# Shaping a minibinder for a biotin ligase

A phenylalanine on a target loop offers its aromatic ring at one end of this binding site, which runs past a second loop to the edge of a β-strand. The target is biotin--[biotin carboxyl-carrier protein] ligase from Cytophagales, and the binder has 86 residues.

Target sequence: MHKILANTVFLGKDIHFLTECHSTNDLALEKIRKRELAEGSIILTDSQTKGRGQRGNRWWSEPNKNLTFSLVLQPYFLDPSEQFELNIAVSLAAAETLSEYFPGIVVKWPNDILHLEKGKLGGILIENILSHKGIEYAVVGIGLNINQAMKEIPFATSLWDLTGKEWDRWEIFKLLIAKIEKNYVLLKKAEKKQLRQKYLECLYRVYENHKFDDGEVFEGEILGIDQFGKLIIKKNDGSINFYSFKEVKYL

Starting binder: GIEVEISREKDGDDYFLVIRFKIFFDDDDDDKESVLKLAFALIKLAVLLVSKKRGEDELRVDVDMSFIKDNDGDAYLSVILRFYLN

Backbone model:
């Protein structure tokens, strides 16, 4: 097990490392029910056998090459309508972390980290646990392609593919956790506008005319994300539409 | 007015109890912050009722919200709660 000391106040001070697990998010959920985890706890693995993406997508990861972990948060200060603010905060942290290593890193709504031309570098999966008092826990699953060769996998890339260089995953992890904590503290201080502005600046295809499919192929321009986390597209016919995940397809 | 619909859904390997609220409001008279506060109360109540039915204090729930203006000009806040059953 690596000794990992991030420059943080609380995130990553309790790390549960496993060489293999079925899903770090599922294991985090199980341990939360058993009261074995606290806010800032991380479950980190070198290999997932049943890695989950958003709604049935799967994520393949070669052992010891990448970063695969789940972070436990207790965002009691967020209302249920504000759940996507956490996605924004975490996605921005991931994109900013990878941008220190290679240019052209963007966030594809709702949960993907991409290189503009080379494909997907990672994904984020946030699962919320509610009580009658509100959001009790958020389990933040993060997978980033670091040293895995991805050229044989369509629309996927890694820092190794982009740079030709093997990177220290634990230095990247420490930087990422520090940026996540910084953004989380900003959310706690109700400073959402700063995070949203930065997110908009790295949002894939924002303010550009592109093709999409919402049941019909159309051309339009992404205007941003609404208060609930819906994707806002202005179609070329002038209409403005709001989309949940899977209601619209990028073409 | 408030309309409520309860159903079940399957998405891949996941099974859901789904509770849908439509919280109608007057665009001219009601501010949206008040509508959101009502939505928060309904969400907490729904979570409480489902938690008592299942004997679990904490539930995995997906929340989906949208302000809608329908073809008749009626404005409402759509709230969809998907409680995981699996």
């Amino acid at each position: 097990m690596h000794k990992i000391l991030a420059n943080t106040v609380f995130l990553g001070k309790d790390i549960h490392f496993l060489t293999e697990c079925h899903s770090t998010n599922d294991l985090a959920l199980e341990k939360i029910r058993k009261r074995e985890l606290a806010e800032g706890s991380i479950i980190l693995t070198d290999s997932q056998t049943k890695g989950r993406g958003q709604r049935g997508n799967r994520w393949w990861s070669e052992p010891n090459k990448n970063l695969t972990f789940s972070l436990v948060l207790q965002p009691y200060f967020l209302d249920p309508s504000e759940q996507f603010e956490l996605n924004i905060a975490v996605s921005l942290a991931a994109a900013e972390t990878l941008s220190e290593y290679f240019p052209g890193i963007v966030v594809k709504w709702p949960n993907d980290i991409l290189h503009l031309e080379k494909g997907k570098l990672g994904g984020i999966l946030i699962e919320n646990i509610l009580s009658h008092k509100g959001i009790e826990y958020a389990v933040v699953g993060i997978g980033l392609n670091i040293n895995q060769a991805m050229k044989e996998i369509p629309f996927a890339t890694s820092l190794w593919d982009l740079t030709g260089k093997e990177w220290d995953r634990w230095e990247i992890f420490k930087l990422l956790i520090a940026k996540i904590e910084k953004n989380y503290v900003l959310l706690k201080k109700a400073e959402k506008k700063q995070l949203r502005q930065k997110y908009l600046e790295c949002l894939y295809r924002v303010y550009e005319n592109h093709k999409f499919d919402d049941g019909e192929v159309f051309e339009g321009e992404i205007l941003g994300i609404d208060q609930f986390g819906k994707l806002i597209i202005k179609k070329n016919d002038g209409s403005i539409n709001f989309y949940s995940f899977k209601e619209v397809k990028y073409l | 007015g408030i309309e409520v619909e309860i159903s079940r859904e399957k998405d891949g390997d996941d099974y859901f109890l789904v509770i849908r609220f439509k919280i109608f409001f007057d665009d001219d008279d009601d501010d949206k912050e008040s509508v959101l506060k009502l939505a928060f109360a309904l969400i907490k109540l729904a979570v409480l009722l489902v938690s008592k039915k299942r004997g679990e204090d904490e539930l995995r729930v997906d929340v989906d919200m949208s302000f809608i203006k329908d073809n008749d000009g009626d404005a409402y806040l759509s709230v969809i709660l998907r409680f995981y059953l699996n």

That phenylalanine is F228. The binder meets the site mainly through its first helix and third strand. Each round makes several swaps in the parent sequence, meaning the best design so far, and is compared with it. All structures and binding effects here are computed, with nothing measured in a laboratory.

## Round 1: Are D11Y, L59A, R60K and D64Y predicted to improve binding?

No, they make predicted binding worse. On the binder's third strand, D64 has a salt bridge to target K230 and a hydrogen bond to target S244, and tyrosine keeps neither. That is a plausible cost, since A59 retains the backbone bond to target L130 and K60 the salt bridge to target E127.

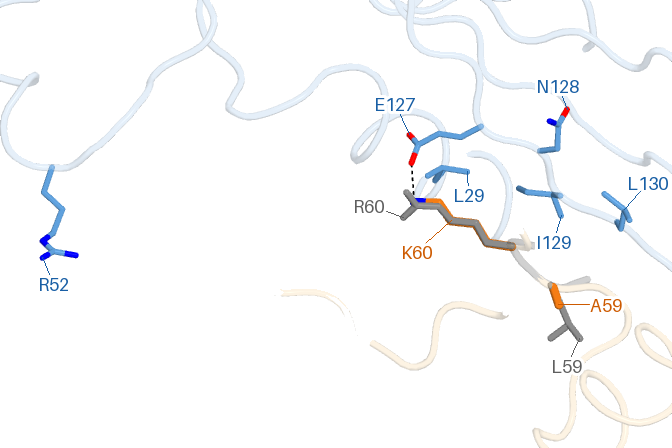
R60K and L59A near target E127 and L130, with old side chains gray, new ones orange and target residues blue. Here and below, any dashes link polar atoms that lie close in one sampled model; a bond that most other predictions lack is treated as absent in the text.

## Round 2: Is the F40Y, D64F, F67Y, L77S variant a poorer binder than its parent?

Yes, it is predicted to be poorer. The hydroxyl-bearing Y40, on the helix, adds a hydrogen bond to target S81, and Y67 still meets target F228. However, F64 gives up the aspartate's polar links, and the small S77 no longer reaches F228. These losses may outweigh the gain.

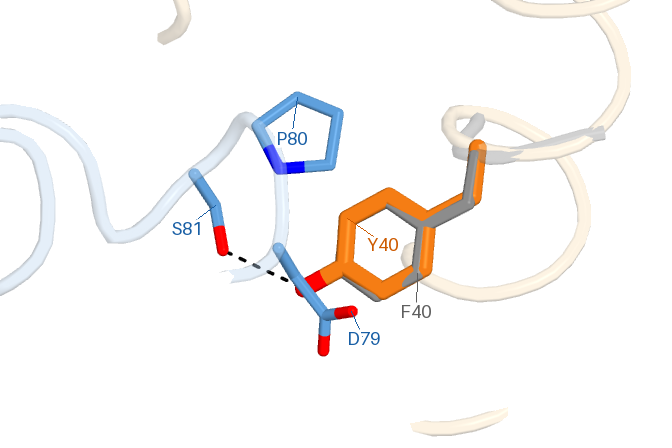
F40Y beside target D79, P80 and S81.

## Round 3: Is the L36D, L48Y, D57E, S66L variant going to bind worse?

Yes, worse in the model. Binder L36 rests against target F228, whereas aspartate only grazes it, and a charge is probably ill suited to that ring. L66 trades serine's hydrogen bond to target K230 for nonpolar contact with K230 and F242. The other swaps change little.

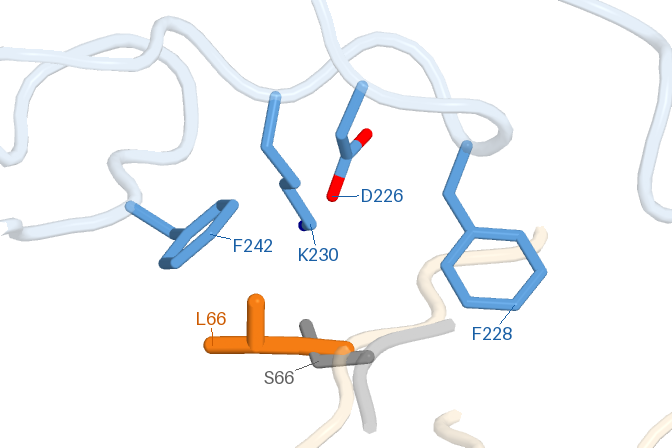
S66L near target F228, K230 and F242.

## Round 4: Do E58L and R60K improve binding to the target?

Yes, predicted binding improves, and both swaps carry forward. In the loop before the third strand, binder E58 pairs with target R35 but lies close to the like-charged E136. Leucine gives up the pairing, removes the repulsion and nestles against target I129, E136 and Y137, while its backbone bonds to target R33.

K60 keeps the salt bridge to target E127 and touches I129 in place of L29. Relieving charge conflict beside a partly nonpolar patch may explain the gain, though the swaps are not separated.

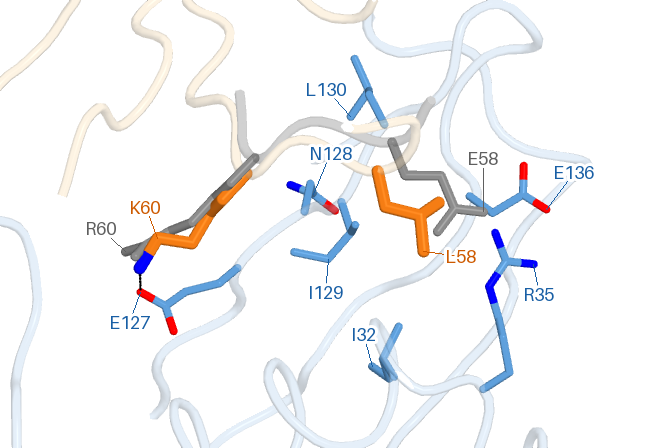
E58L and R60K among target R35, E127, I129 and E136.

## Round 5: Is the L58K, F67V variant a poorer binder?

Yes, the prediction is poorer. K58 keeps leucine's side-chain neighbors but loses the backbone bond to target R33 and brings positive charge near R35. At the other end of the strand, valine seems too short to replace phenylalanine against target F228.

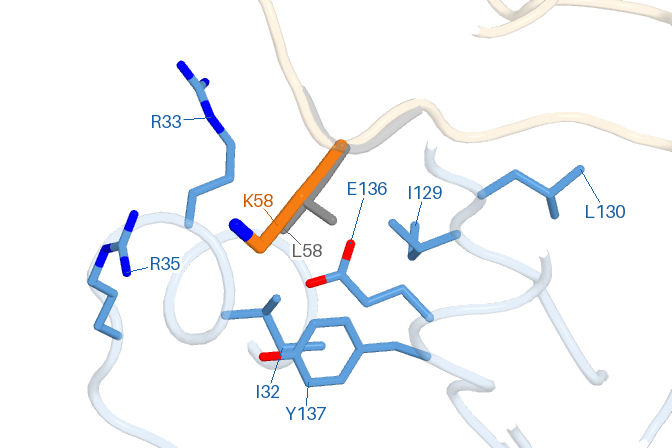
L58K near target R33, R35 and E136.

## Round 6: Will D11I, L59G, K60R and F67L make the design bind worse?

Yes, far worse by prediction. On the first strand, the parent's D11 forms salt bridges with target R55 and K246, which isoleucine cannot do. G59 loses the backbone bond to target L130, perhaps because flexible glycine loosens the strand. R60 and L67 keep their main partners, target E127 and F228.

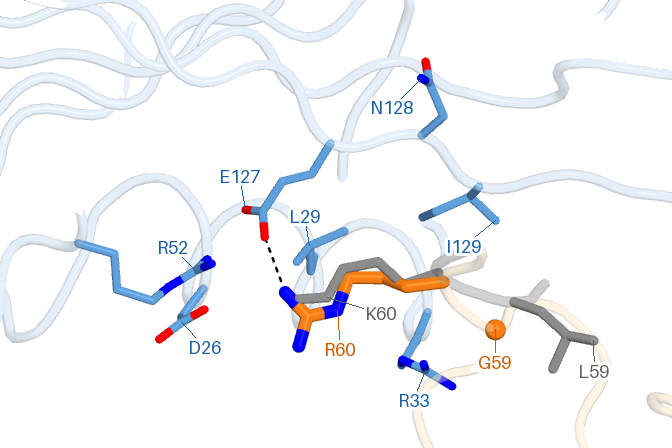
K60R and L59G near target L29, E127 and I129.

## Round 7: Do D11W, K60S, D62A and M65E improve binding?

No, computed binding worsens. The first three swaps remove salt bridges to the target: binder D11's with R55 and K246, K60's with E127, and D62's with R55. New hydrogen bonds, from S60 to target R33 and from E65 to target S81 and K230, apparently do not compensate.

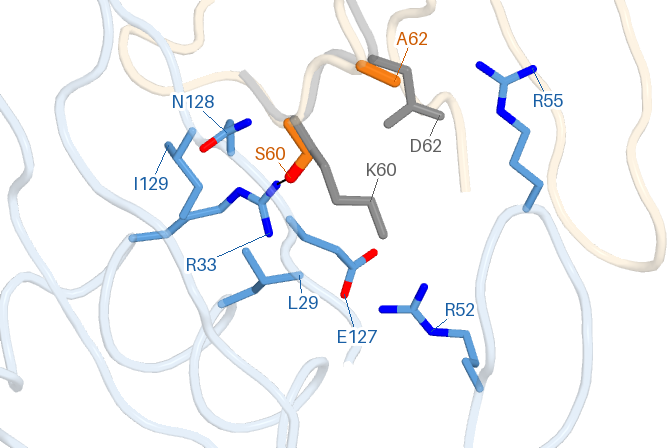
K60S and D62A near target R33, R55 and E127.

## Round 8: Is the L59A, V61R variant a poorer binder?

Yes, it is modelled as far poorer. Binder positions 59 and 61 pair, backbone to backbone, with target L130 and N128. R61 keeps its bond and adds one to the L130 backbone, but A59 loses its own. Alanine holds that bond in round 1, so the long arginine may be disturbing the pairing.

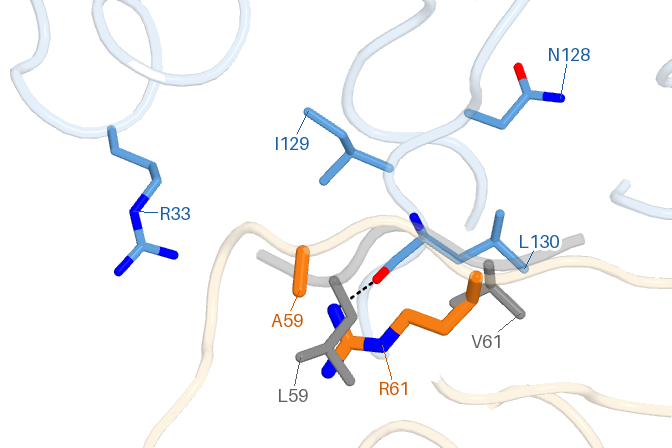
V61R and L59A along target N128, I129 and L130.

## Round 9: Is the D11Y, L48M, L58R, F67I variant going to bind worse?

Yes, it is expected to bind worse. R58 gains a salt bridge to target E136, but sits near the positive R35 and loses the backbone bond to R33. Y11 retains a hydrogen bond to target K246 without aspartate's charge pairing. M48 and I67 preserve contact with target H132 and F228 respectively.

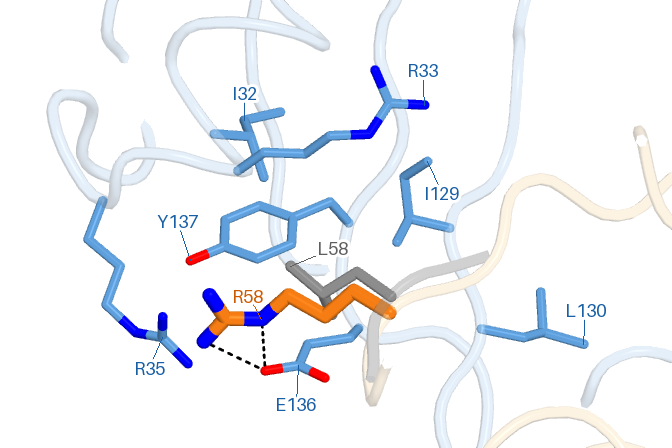
L58R near target R35, E136 and Y137.

## Round 10: Do L58Y and K60I improve binding?

No, they worsen predicted binding. The larger Y58 keeps leucine's contacts and also reaches target I32 and S131. I60 touches target L29 and E127 but cannot form lysine's salt bridge, which may matter more than the added surface.

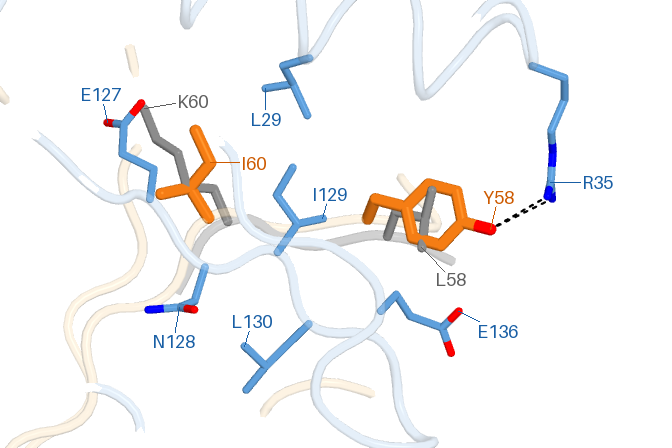
L58Y and K60I near target L29, E127, I129 and E136.

## Round 11: Is the L58Q, L59Y, D64E, L77K variant a poorer binder?

Yes, far poorer in the calculation. Q58 loses target R33 and Y137, and K77 only brushes target F228, so polar side chains seem poor substitutes for these leucines. E64 keeps aspartate's links but comes near the like-charged target E247. Y59 preserves the strand pairing.

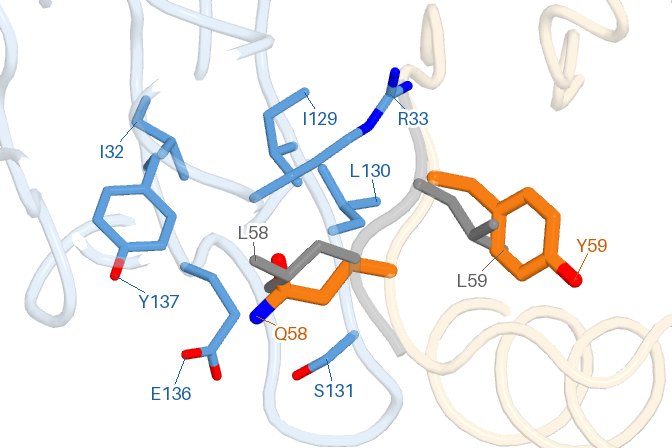
L58Q and L59Y near target R33, L130 and Y137.

## Round 12: Will K60G and S66E make the design bind worse?

Yes, predicted binding is far worse. Glycine removes the side chain that meets target E127 and I129, and may also destabilize the binder's strand. E66 replaces a hydrogen bond to target K230 with a salt bridge, which does not rescue the variant.

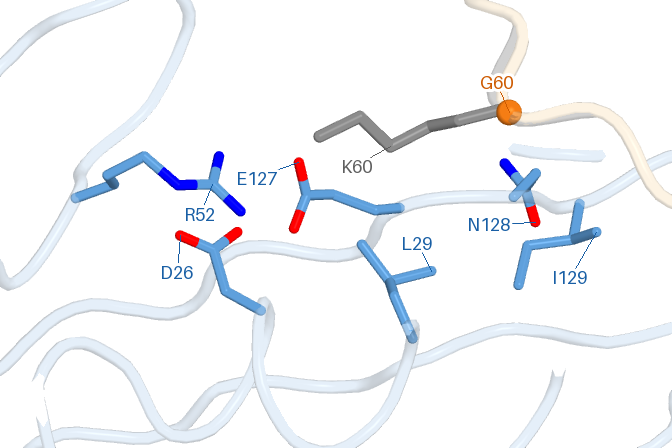
K60G near target E127, N128 and I129.

## Round 13: Do D57Q, L59I, V63L and R82Y improve binding?

No, modelled binding becomes far worse. I59 loses the backbone bond to target L130, and neighboring binder L58 loses I129 and E136, suggesting that this stretch shifts. L63 touches target P80 instead of Q83. Y82 removes a positive charge near target R55, but any benefit is hidden.

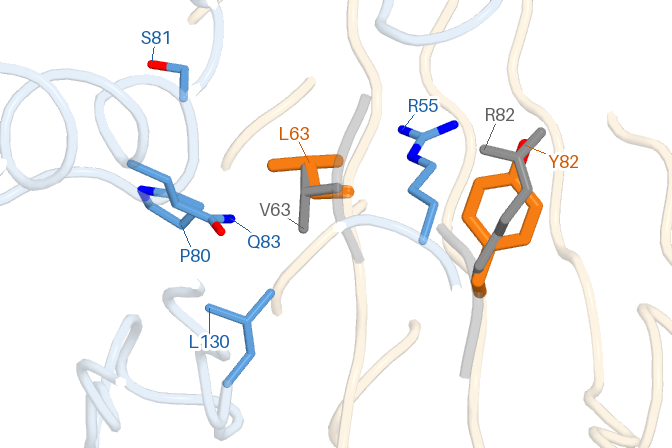
V63L and R82Y with target R55, P80 and Q83.

## Round 14: Is the I43K, L58V, K60I, F67H variant a poorer binder?

Yes, it is predicted to be far poorer. The swaps alter binder residues that meet target P80, I129, E127 and F228. The model cannot place this variant reliably on the target, so there are no dependable new contacts to explain the result.

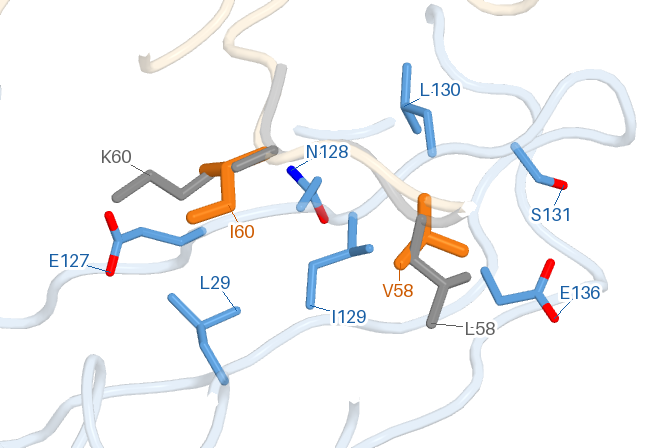
L58V and K60I with target E127, I129 and E136.

## Round 15: Is the E33D, F40N, V63I, M65L variant going to bind worse?

No, it is predicted to bind better, and all four swaps carry forward. N40 stays against target D79 and P80, while its amide allows hydrogen bonds to S81, including the backbone. I63 leaves target Q83 for the nonpolar P80 and L130. L65 keeps methionine's partners, target S81 and F228, and gains a backbone bond to K230. Binder position 33 has no lasting target contact before or after.

The polar and nonpolar matches both look sensible, but no swap can take the credit alone. Y40 also bonds to S81, and L63 also reaches P80, in variants predicted to be poorer.

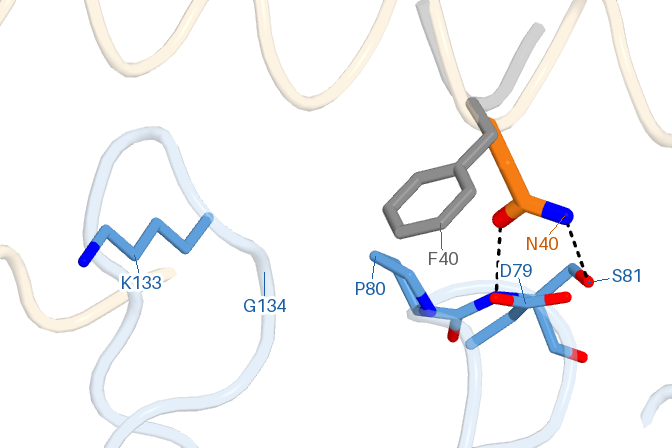
F40N beside target D79, P80 and S81.

## Round 16: Do L58K and D64P improve binding?

No, predicted binding worsens. K58 pairs with target E136, but again approaches R35 and loses the bond to R33. P64 abandons target K230 and S244. Proline probably distorts the strand too, since binder I63 loses its contacts and L65 its backbone bond.

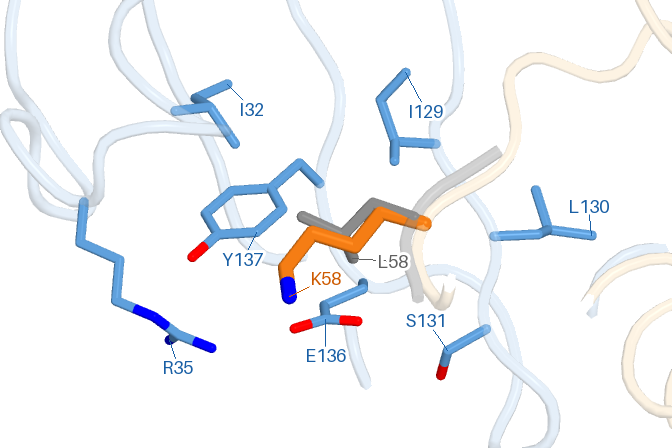
L58K near target R35, I129 and E136.

## What does this target want from a binder?

The best design comes from round 15 and carries E33D, F40N, E58L, R60K, V63I and M65L. It is predicted to bind better than the start, with a confidently modelled interface.

Final binder: GIEVEISREKDGDDYFLVIRFKIFFDDDDDDKDSVLKLANALIKLAVLLVSKKRGEDLLKVDIDLSFIKDNDGDAYLSVILRFYLN

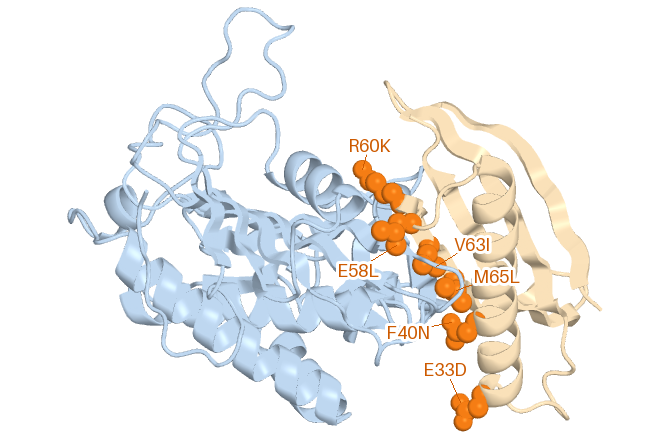
The final complex, with the target pale blue, the binder pale orange and side chains that differ from the start as orange spheres.

Because swaps come in groups, preferences at single positions are inferences. The predictions favor an intact strand pairing, with binder L59 and V61 bonded to target L130 and N128. Beside it, they favor leucine at binder position 58, where charged side chains face a like charge on either target R35 or E136.

They also favor nonpolar cover: binder L36, L65, F67 and L77 around target F228, I43 and I63 on P80, and V47 and L48 along L130 to H132. The favored polar partners are binder K60 for target E127, D11 for K246, D64 for K230 and S244, S66 for K230, and N40 for S81.

What the predictions disfavor is glycine or proline in the third strand, arginine at binder position 61, small or charged replacements around target F228, and trading salt bridges for bulk.